Designing a minibinder against DarP

The target is DarP, a dual-action ribosomal maturation protein from Histophilus somni. The binding site is a largely helical surface, interrupted by a short loop, where hydrophobic side chains lie among charged and polar ones.

Target sequence: MAKRKEEVFNWEDEEQEEIIWVSKSEIKRDAEALKKLGEKLVNLTKTNLDKIPLDTGLRDAVELAQRLQKEALRRQIQYIGKLLRAIDPEPIQEALNKIENKHQQQQAKLHKLELLRDELVQKGNSAFTELLIQYPHADRQHLHNLIRSAQKEREQNKPPKSYREIFQYLKDLILED

Starting minibinder, 69 residues: PISPEDVRGLTASERALLIRLMLEEMSPEERRQHLELFAGMVQEFVGTDDPALPELKEAFRRFLRRAAQ

Folding the sequences together gives this model.
Amino acid sequence: MAKRKEEVFNWEDEEQEEIIWVSKSEIKRDAEALKKLGEKLVNLTKTNLDKIPLDTGLRDAVELAQRLQKEALRRQIQYIGKLLRAIDPEPIQEALNKIENKHQQQQAKLHKLELLRDELVQKGNSAFTELLIQYPHADRQHLHNLIRSAQKEREQNKPPKSYREIFQYLKDLILED
Amino acid sequence: PISPEDVRGLTASERALLIRLMLEEMSPEERRQHLELFAGMVQEFVGTDDPALPELKEAFRRFLRRAAQ
């Protein structure tokens, strides 16, 4: 009746660390936010990363991450998040916000130009007339020729050369500032 | 686990940094799982005149000692 069998020696982590908690929910949100901050830093160009106030250790860690892939990258991002928890991230966040706000404003402006180009090509004269009222110094004949050429490219299923040139012309005309 | 593809192309300096960071972030089991990968990362530079090779070797020696514990 007494039967002994070999036990599978499976035991969990015996190590305990002193952890200062406020709550699991608060710790999780803070860690996720700093991980996302780290991801944004890793995705910056060199020029933009140079604008961020990083100490040497943190800068080295971010630059290493930019050279890693897949699992190594994921671990490095977690490590960067850990470093960010040990410092005041606010100056870093403020600098990143400036970069992101400029980027978002530029993307919104570029998207509006894309919509305007499509309207010029699709609707023709009415959209063209409205544009010339708003920008009376525009080269009317040049733009008109581009629009006609872009319509012909679409009808003939040709590469959209004039279509792309309209965007560049509008960009120079409207966003010169 | 980290694979050779994940770290392909790193300089000796970057490899030394990676190994030092992983020493502190990996569990003992994870360290043992990555010994062959990191040894290979060092071996690719053995025999070269890269000025960071001594640093890379030292980073791996420290990692190896901790993985053996």

On the target, the site runs from helical residues D60, A61, L64 and R67, through the loop of L68, Q69 and K70, to helical residues E71, A72, R75, Q76, Q78, Y79 and K82. The binder meets it mainly with its N-terminal loop and first helix. Each round makes a mutation in the current lead, the best binder so far. All structures and effects on binding described here are computed predictions, not laboratory measurements.

The first round makes L10→F in the binder's N-terminal loop, and the variant ranks far lower than the starting design. L10 nestles against target L64, R67 and L68, whereas the phenylalanine variant cannot be placed reliably on the target. Both side chains are hydrophobic, so the larger, rigid ring may simply be the wrong shape.

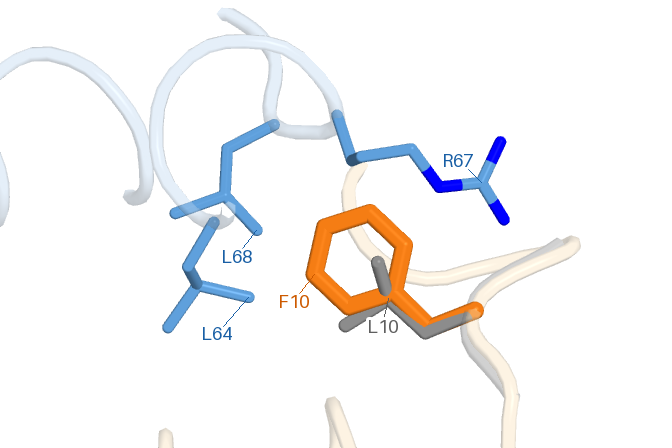
L10→F overlaid on the earlier pose, with the old side chain gray, the new one orange, and target L64, R67 and L68 blue. Only one of the repeated predictions is pictured each time, with dashes for its possible hydrogen bonds; the text counts only contacts that most of the models share.

Next, E14→T in the first helix is predicted to weaken binding greatly. The glutamate lies against target L64 and R67 and forms a salt bridge with that arginine. With threonine, no dependable binding arrangement emerges. A short, neutral side chain cannot make the bridge, and its branching near the backbone may also suit the helix poorly.

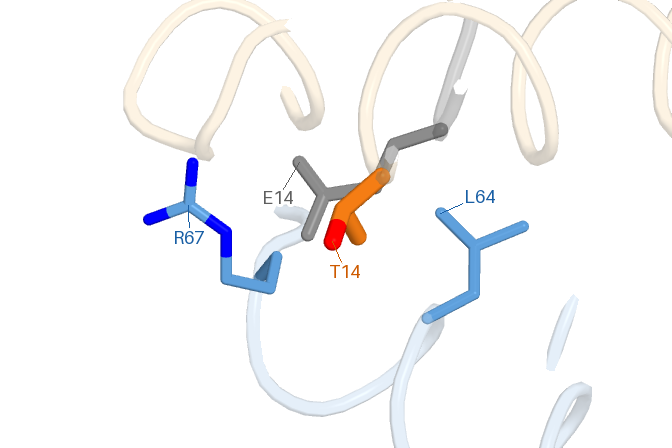
E14→T overlaid on the earlier pose, beside target L64 and R67.

Round three tries E14→D, and computed binding goes down sharply. Aspartate keeps the negative charge, yet the binder's position becomes uncertain. Charge alone therefore seems insufficient: the extra methylene of glutamate probably lets it reach target R67 while covering L64.

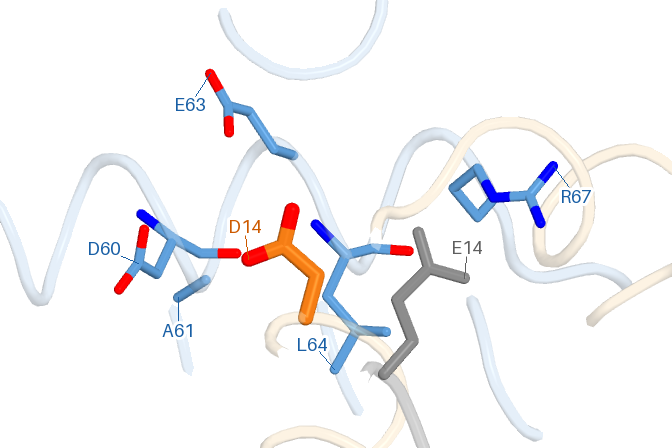
E14→D overlaid on the earlier pose, with target D60, A61, E63, L64 and R67.

With E30→Q, in the second helix, the design is predicted to bind worse. The salt bridge to target R75 becomes a hydrogen bond. Elsewhere, binder E25 switches its salt bridge from target K82 to R75, and binder L21 gains contact with target A61. Glutamine is about the size of glutamate, so the lost charge is the likely cost, and the rearrangement apparently does not repay it.

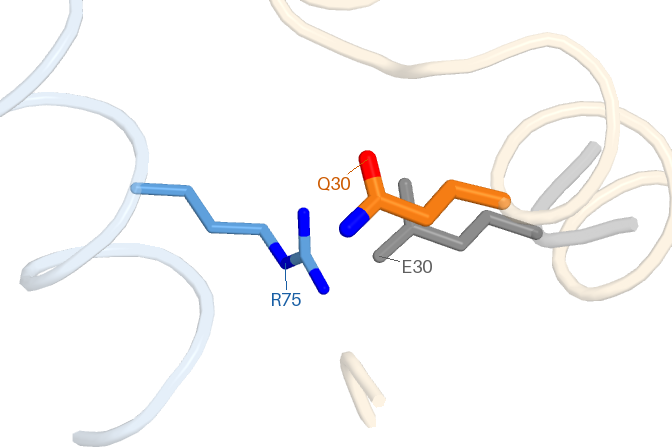
E30→Q beside target R75.

Back in the loop, L10→R is predicted to destabilize the complex severely. The variant has no trustworthy placement from which to read new contacts. Arginine would bring a positive charge next to target R67 and into the nonpolar patch of L64 and L68, and either could be unfavorable.

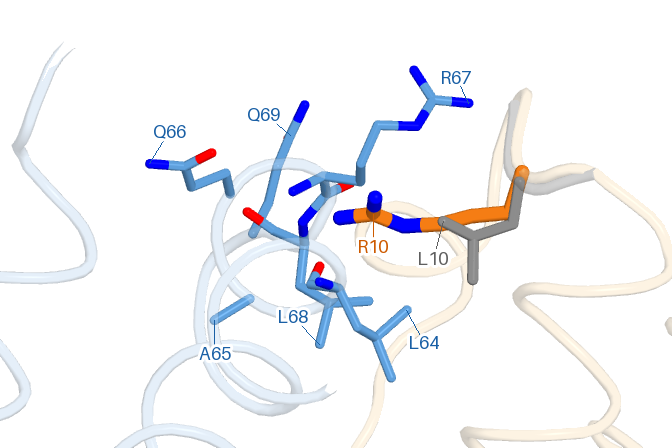
L10→R overlaid on the earlier pose, with target residues L64 through Q69.

Round six introduces D6→H in the same loop, and it ranks far lower. D6 makes a backbone-to-backbone hydrogen bond with target Q69, rests against Q69, K70 and E71, and hydrogen bonds to the backbone of E71 and A72. A small carboxylate is well suited to the exposed amide groups at the start of a helix. Histidine probably cannot reproduce that fit, although its modelled position is too uncertain to show this.

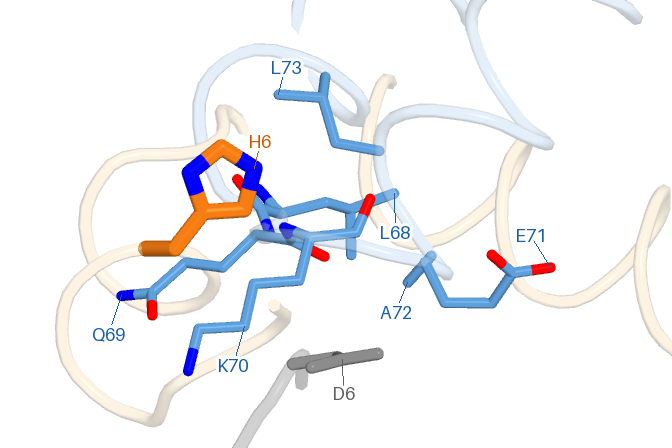
D6→H overlaid on the earlier pose, with target residues L68 through L73.

At the end of the first helix, E25→L is predicted to strengthen binding greatly. The glutamate touches target Y79 and pairs with K82. Leucine gives up that salt bridge and lies against R75, Q78 and Y79, while binder L21 picks up target A61. The aromatic ring and the hydrocarbon stems of the polar side chains seem to form a surface better served by nonpolar packing than by an ion pair. This variant becomes the current lead.

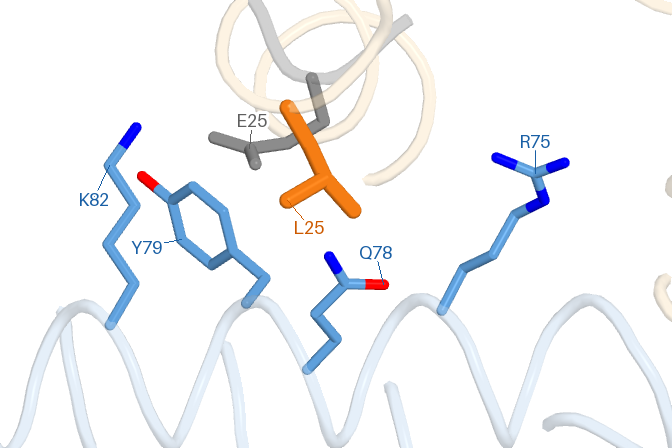
E25→L among target R75, Q78, Y79 and K82.

On this background, E14→N sends computed binding steeply down. The glutamate's contacts with target L64 and R67 give way to an unresolved binding mode. Asparagine is both shorter and uncharged, so the result agrees with those for threonine and aspartate: the position appears to need glutamate's reach, probably together with its charge.

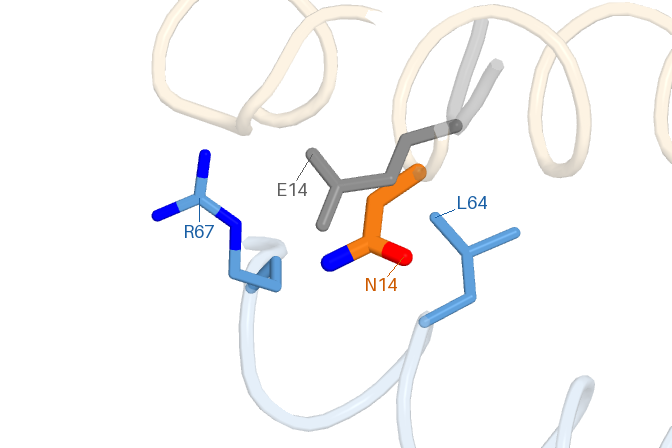
E14→N overlaid on the earlier pose, beside target L64 and R67.

Round nine makes V7→F in the N-terminal loop, and the design is predicted to bind much worse. Valine only grazes target L68 and A72. Phenylalanine just brushes L68, and the binder shifts on the target. Such light contacts explain little, but the shift suggests that the original arrangement has no room for the ring.

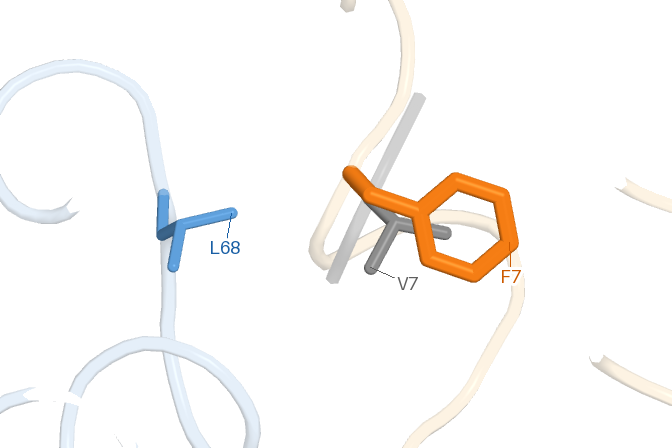
V7→F near target L68, with the old binder overlaid on the new pose.

The mutation L10→D ranks far below the current lead. Leucine's packing on target L64, R67 and L68 is replaced by no credible arrangement, even though aspartate could in principle pair with R67. With aromatic, positive and negative replacements all faring badly, this patch seems to favor both the shape and the nonpolar character of leucine.

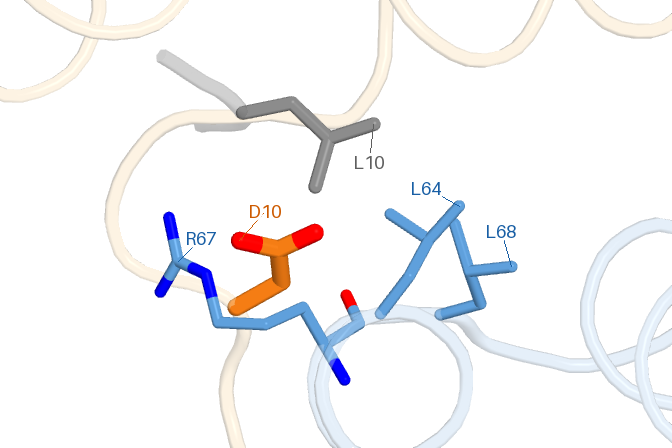
L10→D overlaid on the earlier pose, beside target L64, R67 and L68.

In the loop after the first helix, M26→F is predicted to stabilize the complex. Methionine and phenylalanine both rest on target R75, so the gain involves no new partner. A flat ring may cover the arginine more effectively, perhaps through a cation–π interaction. The current lead now carries E25→L + M26→F.

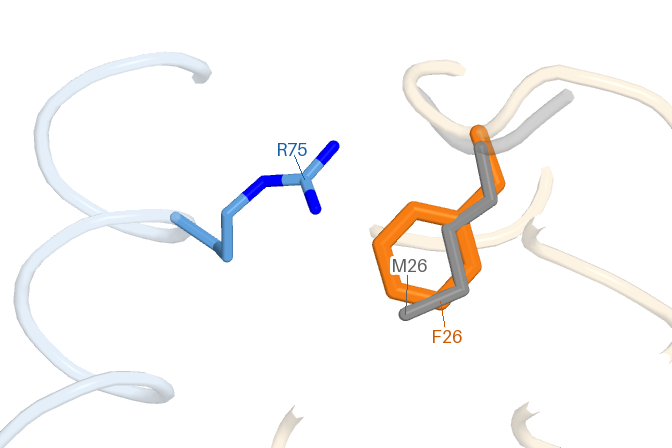
M26→F beside target R75.

Round twelve changes that residue again with F26→I, and computed binding drops a long way. Where phenylalanine lies against target R75, the isoleucine variant finds no reliable placement. Hydrophobicity alone is evidently not enough. Isoleucine branches at its β-carbon, unlike methionine and phenylalanine, and may fall short of the arginine or strain the loop.

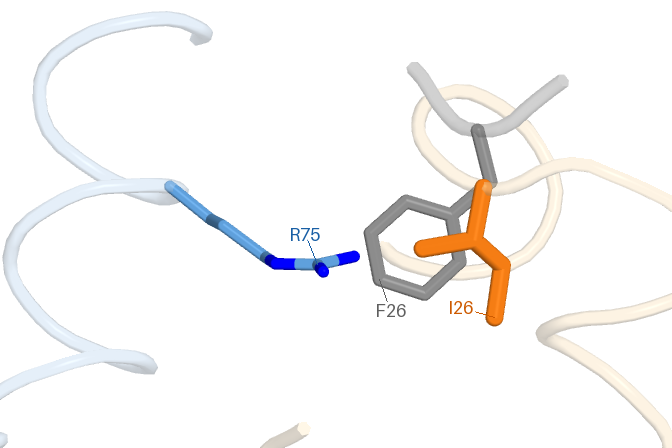
F26→I beside target R75.

With L21→H in the first helix, the design is predicted to bind better. Histidine keeps leucine's contacts with target A61 and Y79 and adds a hydrogen bond to Q76. Engaging a polar neighbor without giving up packing plausibly accounts for the gain. The mutation joins E25→L + M26→F in the current lead.

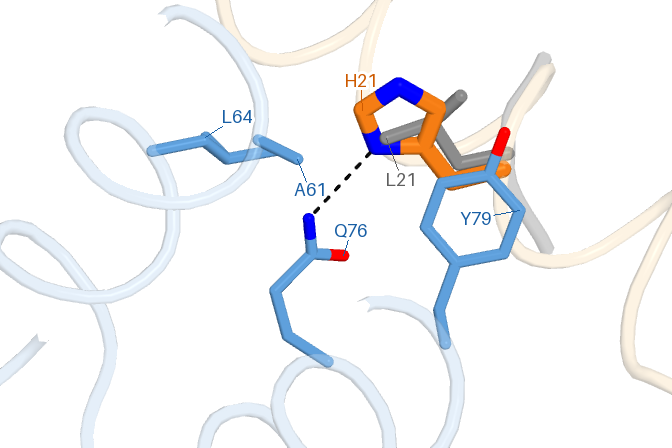
L21→H among target A61, L64, Q76 and Y79.

Near the N-terminus, E5→S leaves computed binding essentially unchanged. Glutamate makes only glancing contact with target Q69 and K70, and serine only with Q69. This position at the rim seems to contribute little, and the current lead keeps E5.

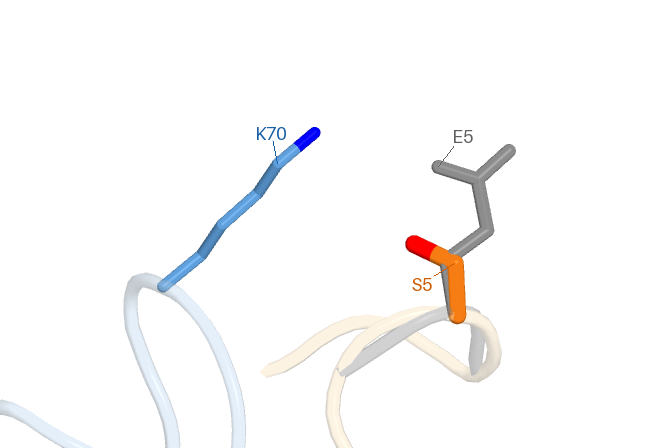
E5→S near target K70.

Round fifteen tries H21→M, which ranks about level with the current lead. Methionine still touches target A61 and Y79 but loses the hydrogen bond to Q76, while binder M22 comes to rest against that glutamine. The new packing may offset the lost bond, which suggests more than one way to fill this region. H21 is retained.

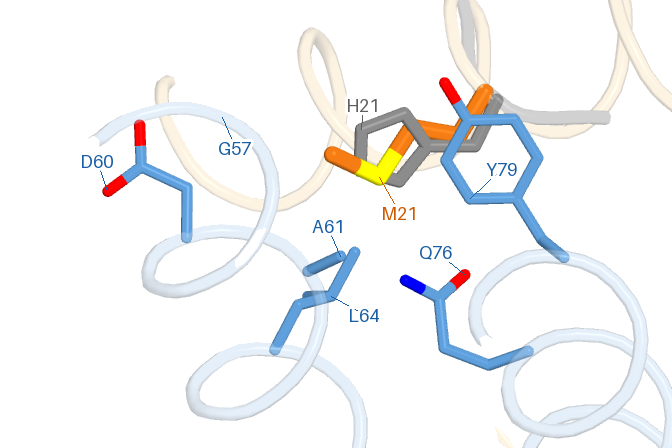
H21→M among target G57, D60, A61, L64, Q76 and Y79.

The best design overall carries L21→H + E25→L + M26→F. It ranks far higher than the starting design, and its interface is predicted with confidence.

Final sequence: PISPEDVRGLTASERALLIRHMLELFSPEERRQHLELFAGMVQEFVGTDDPALPELKEAFRRFLRRAAQ

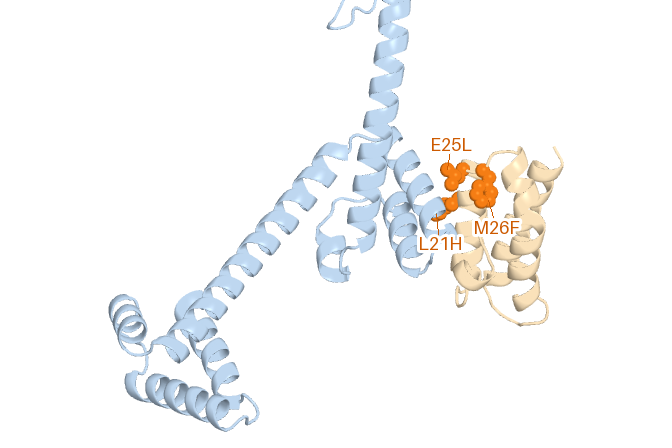
The whole final complex, with the target pale blue, the binder pale orange, and the side chains from L21→H + E25→L + M26→F as orange spheres.

Around the target's loop and the helix before it, the predictions favor closely fitted binder side chains: aspartate at position 6 for the backbone of target E71 and A72, leucine at 10 for the patch of L64, R67 and L68, and glutamate at 14 to reach R67. Binder I2, G9, L17 and L18 add supporting contacts, though their tolerance of mutation is untested.

Along the target helix bearing R75 and Y79, the predictions favor more packing. Leucine at binder position 25 gives the largest predicted gain, phenylalanine suits 26, and histidine or methionine serves at 21. Glutamate at 30 supplies a negative partner for target R75, and binder E24 also engages target Y79 and K82 in the final model. The changes to avoid in the binder, by these predictions, are histidine at 6, a bulky ring at 7 or 10, a charge at 10, a shorter side chain at 14, β-branched isoleucine at 26 and loss of the charge at 30.